The target is a bacterial clan AA aspartic protease: MGKVIERVKFTSLFDPNKSIEVEAVIDTGATMVVLPQNLVDELGLKKVREVKVRYANNATEVKSIYGVVTIEIKGRTGNFDVLAEAEGSQPLIGQVVLEVLDLVVDPKTRTLIPNPRSPDMPMIEIL

The starting binder is a nanobody, numbered sequentially: QVQLQESGGGLVQPGGSLRLSCAASGSISNVFAIGWYRQAPGKQREPVAISLIYDSTFYAEPVKGRFTISRDNAQNKVYLQMNSLKPEDTAVYYCWLQGAGSSRESWGQGTQVTVSS

Modelled complex:
Amino acid sequence: MGKVIERVKFTSLFDPNKSIEVEAVIDTGATMVVLPQNLVDELGLKKVREVKVRYANNATEVKSIYGVVTIEIKGRTGNFDVLAEAEGSQPLIGQVVLEVLDLVVDPKTRTLIPNPRSPDMPMIEIL
Amino acid sequence: QVQLQESGGGLVQPGGSLRLSCAASGSISNVFAIGWYRQAPGKQREPVAISLIYDSTFYAEPVKGRFTISRDNAQNKVYLQMNSLKPEDTAVYYCWLQGAGSSRESWGQGTQVTVSS
């Protein structure tokens, strides 16, 4: 099954001159936005907390949460915190972004598209 | 669409405090992002403080340590406590939220804060 890859613009909310545009994998199995630490640093994001991540082999690791980025995909924008990963890791767009921006993966074309049943979906807590 | 109404602005001396309030016409319990922006005359609107879901809060550097965003989900209100106010904080302050779906935003009408001797 092929990856869904989209071009995504990330802009620092509090320093809008800091902006990058990169390809990111759309990963519906991930919850959050994931950025490599070098991109987090380039955007000048601020650490707000740490979280413990548990992997399938039951190992754990402490990761840092940074914010805030404005994310633009397919003409839709929103503000999010991000999980920082090792330098060189793949930027990931997790499910929270798809839900907030009301985007869905089209399984036939394997692309992100606007939800055709927008614009007035009720707000639903899924997290 | 959620409607937002700010209150609590006014004239205050440097070093003083104000508490802004934003009343929402609907539930804010599940809002993904809510916060405060400000716009001084002749300047672009800029973010001041933002509260993301799960209680992550972030502040613009000039206000960090002086301003505190908070919310009361039971009353559908968001607050901005502003301490140690400076003349450079003079602006119209706007409440803002971003709901899920369609990237819809809601903006309040704004409340004037003037910090002057």

The site spans a target loop (Leu13, Phe14), strands bearing Lys46, Val48, Arg49, Tyr66 to Val68 and Arg76 to Phe80, nearby Asp81, and a helix with Val96, Glu99 and Val100. All structures and outcomes here are model predictions, untested by experiment. Mutations are always in the binder, and the residues they contact are the target's.

## Design 1

CDR2's Ile50 rests on Leu13 and Phe14, while Tyr54 grazes Arg49 and CDR3's Gly99 grazes Val100. What do Ile50Asp, Tyr54Thr and Gly99Asn do?

Result: Predicted affinity decreases sharply. Asp50 hydrogen-bonds to Asn79 and Thr54 to Asp81, but Asp50 loses Phe14. A charge beside this hydrophobic loop may cost more than the bonds repay.

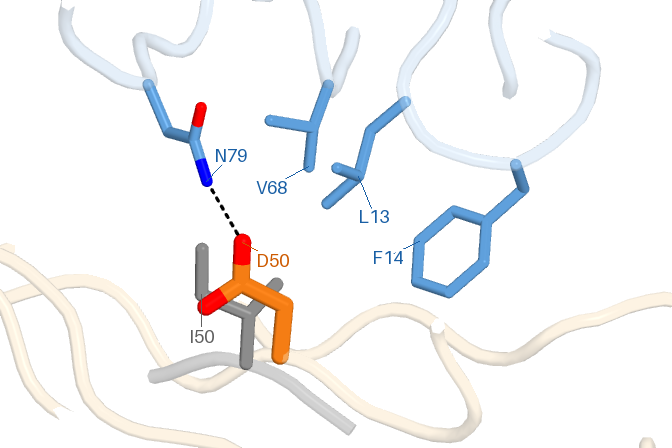
Ile50Asp near Leu13, Phe14 and Asn79, with the old side chain gray, the new orange and target residues blue. Each close-up shows one of several predicted models, with close polar atoms joined by dashes; some don't hold up in repeat predictions, and the text doesn't count them.

## Design 2

CDR1's Phe32 lies against Val96 and Val100; Thr57 brushes Val48, and Arg104 brushes Met121. How do Phe32Asp, Thr57Ala and Arg104Ser fare?

Result: This is a poorer predicted binder. The pose shifts, and Asp32 hydrogen-bonds to Asn79 but leaves both valines. Lost hydrophobic contact may contribute.

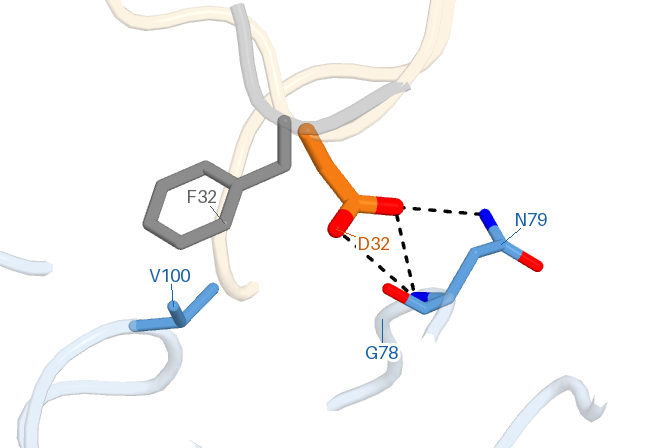
Phe32Asp, overlaid near Gly78, Asn79 and Val100.

## Design 3

Like Tyr54, CDR3's Ala100 makes only slight contact, in its case with Val100. What follows from Phe32Met, Tyr54Val and Ala100Lys?

Result: A weaker binder is expected. Met32 keeps Val100 but not Val96, Val54 and Lys100 add little, and binder Gln98 loses its bond to Asn79's backbone. The losses seem to go uncompensated.

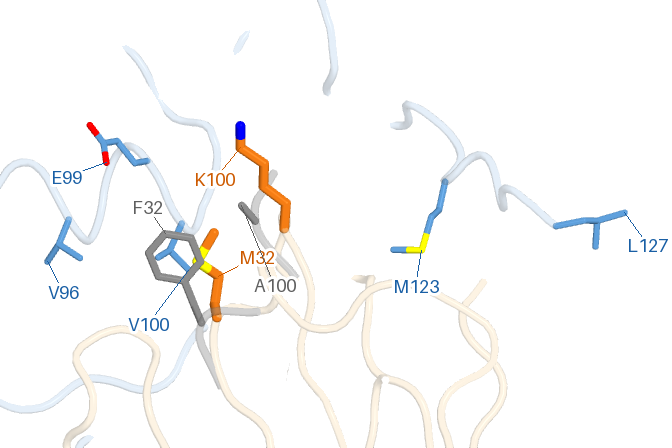
Phe32Met and Ala100Lys near Val96, Glu99 and Val100.

## Design 4

Neither Asn30 in CDR1 nor Ile53 in CDR2 has a steady partner. What about Asn30Pro, Phe32Met and Ile53Arg?

Result: The set is predicted to be neutral. In a shifted pose, Arg53 meets Val96 and forms a salt bridge with Glu99. That may offset Met32 leaving the valines and binder Glu61 losing its salt bridge to Lys46.

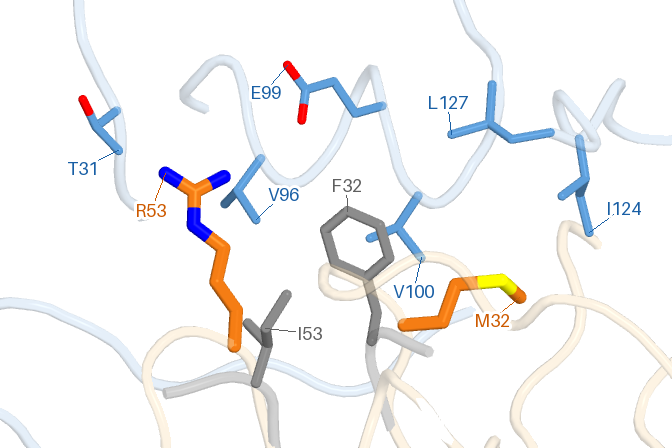
Phe32Met and Ile53Arg near Val96, Glu99 and Val100.

## Design 5

CDR2's Phe58 nestles among Phe14, Val48 and Tyr66 to Val68. In CDR3, Gln98 touches Gly78 and bonds to Asn79's backbone, while Ser102 skims Val100 and Pro119. What do Phe58Ser, Gln98Leu and Ser102Thr do?

Result: They are predicted to be strongly deleterious. The binder docks differently, with Leu98 on Val68, Asn79 and Phe80. Ser58 retains Phe14 and bonds to Lys46, but is probably too small to replace the ring.

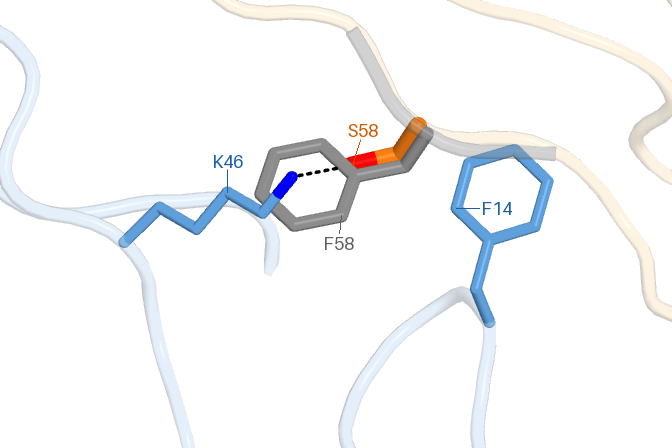
Phe58Ser, overlaid near Phe14 and Lys46.

## Design 6

With Phe32 still on the helix valines and Gln98 at Gly78 and Asn79, how do Phe32Asn, Gln98Leu and Ser102Ile fare?

Result: Predicted affinity increases, and this becomes the running best. Asn32 touches Gly78 and Val100 and bonds to Asn79's backbone, while Leu98 and Ile102 make only glancing contact. Binder Ile53 and Tyr54 now cover Val100 and Val96, plausibly taking over the ring's role, although the Glu61 salt bridge goes. No single mutation can be credited.

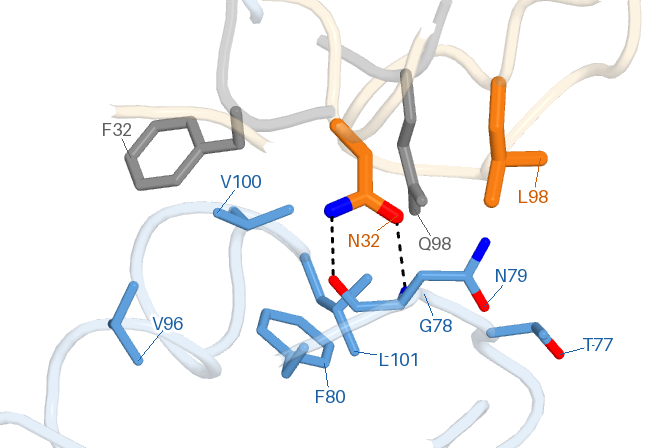
Phe32Asn and Gln98Leu near Gly78, Asn79, Val96 and Val100.

## Design 7

CDR1's Ser27 just reaches Leu127. What does Ser27Arg do?

Result: Predicted affinity is about unchanged, and the running best stands. Arg27 finds no steady partner, suggesting a peripheral position.

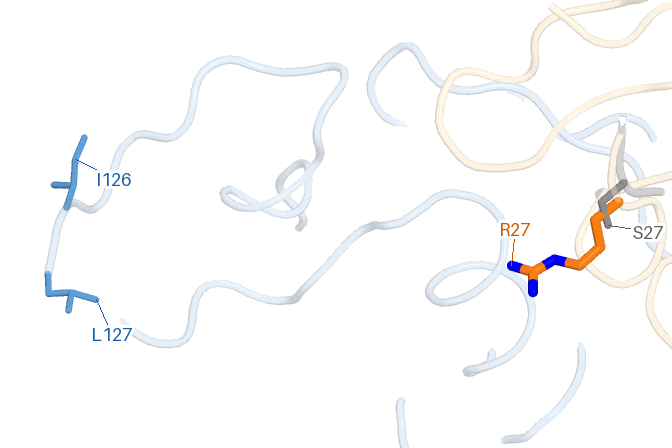
Ser27Arg near Ile126 and Leu127.

## Design 8

Binder Ala100 now sits against target Val100. How does Ala100Ser fare?

Result: It is a much poorer predicted binder. The pose shifts, Ser100 only grazes Arg49, and binder Ile53 also leaves Val100. A small polar side chain may suit the valine badly.

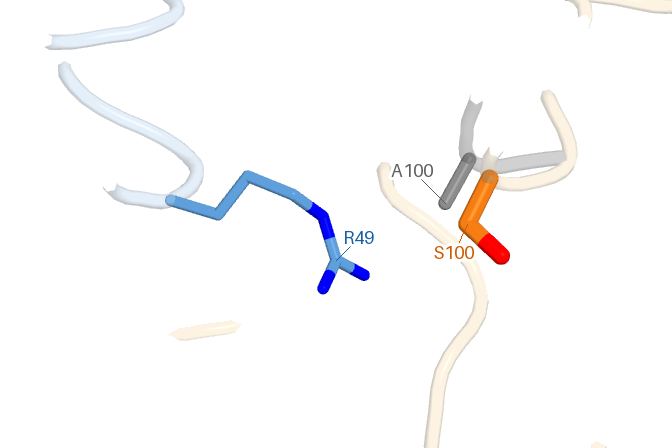
Ala100Ser, overlaid near Arg49.

## Design 9

In CDR2, Ile50 touches Leu13, Tyr59 brushes Phe14, and Phe58 contacts Phe14, Val48, Gly67, Val68 and Asp81. What about Ile50Thr, Phe58Trp and Tyr59Asn?

Result: A far weaker binder is expected, with no reliable docking. Tryptophan may crowd the site, or threonine may weaken hydrophobic contact; the effects cannot be separated.

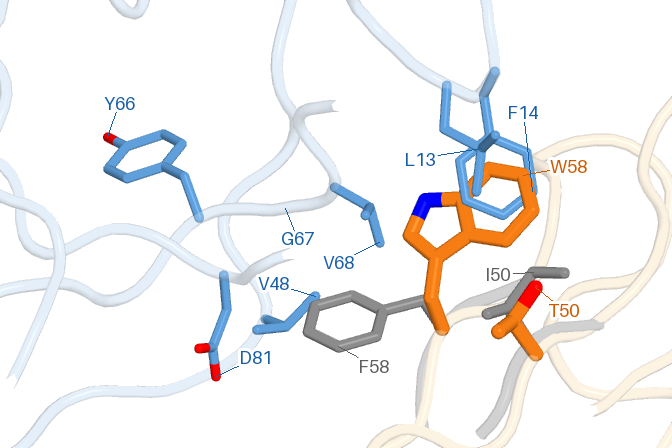
Phe58Trp and Ile50Thr, overlaid near Leu13, Phe14, Val48 and Val68.

## Design 10

Binder Ala100 remains against target Val100. How does Ala100Arg fare?

Result: It is predicted to be beneficial and joins the running best. Arg100 keeps the valine contact and hydrogen-bonds to Glu99's backbone. Arginine likely combines a nonpolar stem with a far-reaching donor. Lysine made no such bond in Design 3, albeit in a different background.

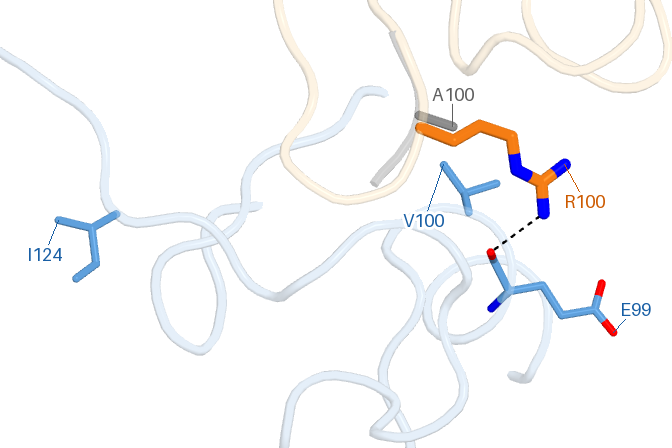
Ala100Arg near Glu99, Val100 and Ile124.

## Design 11

CDR3's Arg104 has no steady target partner. What does Arg104Glu do?

Result: Predicted affinity falls steeply, and no dependable pose emerges. The contacts do not explain this; reversing the charge may alter long-range electrostatics or the loop's shape.

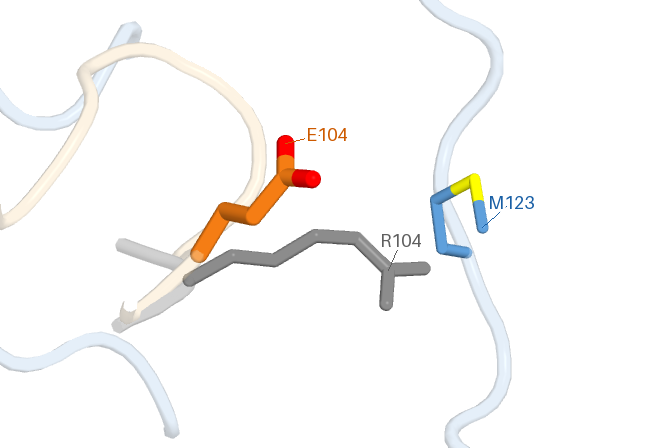
Arg104Glu, overlaid near Met123.

## Design 12

Phe58 spans Phe14 and the strands, CDR3's Gly101 bonds backbone to backbone with Val100, and Ile102 skims Arg76. What follows from Phe58Ala, Gly101Asp and Ile102Met?

Result: The combination is predicted to be highly deleterious. Ala58 keeps only Phe14, Asp101 trades the backbone bond for contact with Met121, and binder Ser103 loses its bond to Thr77. Met102 reaches Thr77 and Gly78, apparently too little compensation.

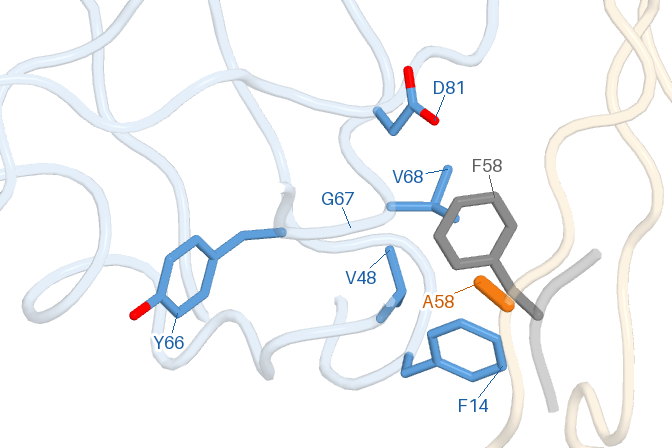
Phe58Ala near Phe14, Val48 and Val68.

## Design 13

Asn32 touches Gly78 and Val100 and bonds to Asn79's backbone. How does Asn32Asp fare?

Result: It is expected to bind far more weakly. In a different pose, Asp32 forms a salt bridge with Arg49 but lies near like-charged Asp81. With Design 2, this suggests that a neutral amide suits the position better than an acid.

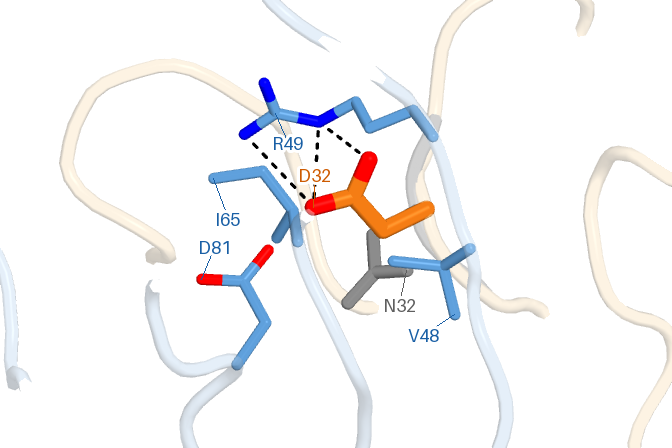
Asn32Asp, overlaid near Val48, Arg49 and Asp81.

## Design 14

Trp96, at the base of CDR3, only brushes Asn79. What does Trp96Leu do?

Result: The variant is a far poorer predicted binder and has no convincing pose. So light a contact hardly explains this; the ring may support the binder's own loops.

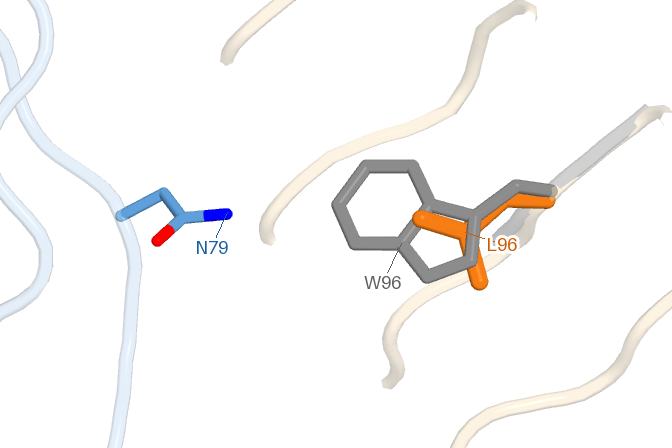
Trp96Leu, overlaid near Asn79.

## Design 15

CDR2's Ser56 hydrogen-bonds to Arg49 and Asp81, while Ile50 and Tyr59 border Leu13 and Phe14. What about Ile50Phe, Ser56Met and Tyr59Asn?

Result: Predicted affinity drops greatly, leaving the docking uncertain. Methionine cannot replace the hydroxyl's bonds, and phenylalanine may crowd the loop, but neither is isolated.

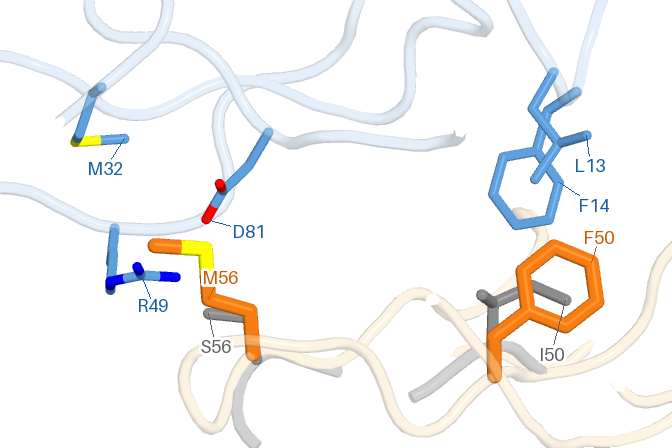
Ser56Met and Ile50Phe, overlaid near Leu13, Phe14, Arg49 and Asp81.

## Design 16

CDR2's Leu52 lies across Asn79, Phe80 and Asp81. How does Leu52Glu fare?

Result: It is predicted to be severely deleterious, with no settled pose. Glutamate would probably bury a negative charge beside Asp81.

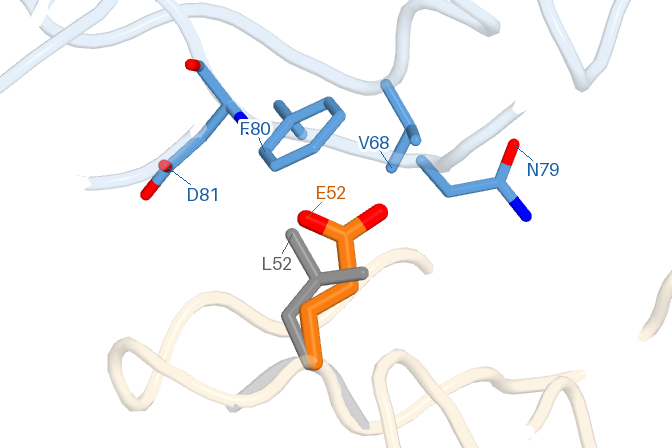
Leu52Glu, overlaid near Asn79, Phe80 and Asp81.

## Design 17

Ser56 bonds to Arg49 and Asp81, Ile102 skims Arg76, and Arg104 lacks a partner. What do Ser56Leu, Ile102Arg and Arg104Leu do?

Result: Much weaker binding is expected, without a trustworthy pose. Losing the serine's bonds is a plausible cause, as is losing Arg104.

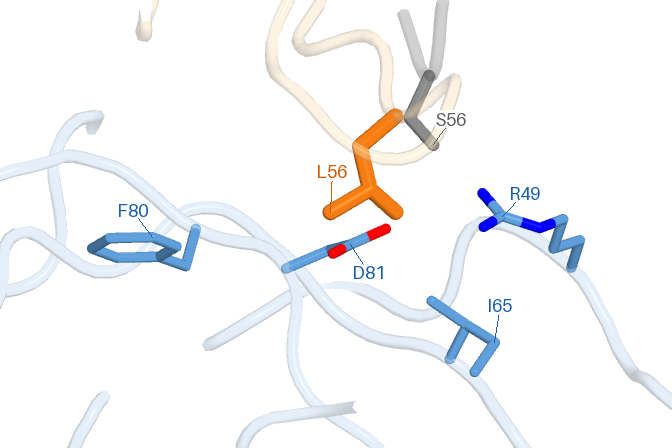
Ser56Leu, overlaid near Arg49, Phe80 and Asp81.

## What the target wants

The overall best is Design 10, carrying Phe32Asn, Gln98Leu, Ala100Arg and Ser102Ile. It is a far better predicted binder than the start, with a confidently modelled interface: QVQLQESGGGLVQPGGSLRLSCAASGSISNVNAIGWYRQAPGKQREPVAISLIYDSTFYAEPVKGRFTISRDNAQNKVYLQMNSLKPEDTAVYYCWLLGRGISRESWGQGTQVTVSS

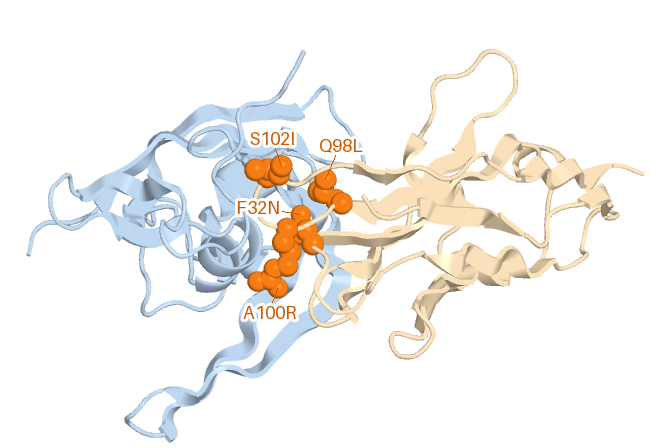
The final complex, with the target pale blue, the binder pale orange and the mutated side chains as orange spheres.

The predictions favor a hydrophobic CDR2 face: Ile50 on target Leu13, Leu52 across Asn79 to Asp81, and Phe58 among Phe14, Val48 and Val68. A small hydroxyl at binder position 56 suits target Arg49 and Asp81. The support for Ile50, Ser56 and Phe58 comes only from combined mutations.

They also favor covering the target's helix valines with Ile53 and Tyr54, and hydrogen-bonding to its backbone: Asn32 to Asn79, Arg100 to Glu99, Gly101 to Val100 and Ser103 to Thr77. Binder Trp96 and Arg104 are worth keeping despite little direct contact. The predictions argue against acids at binder positions 32, 52 and 104, and probably 50, against serine at 100, and against shrinking the ring at 58.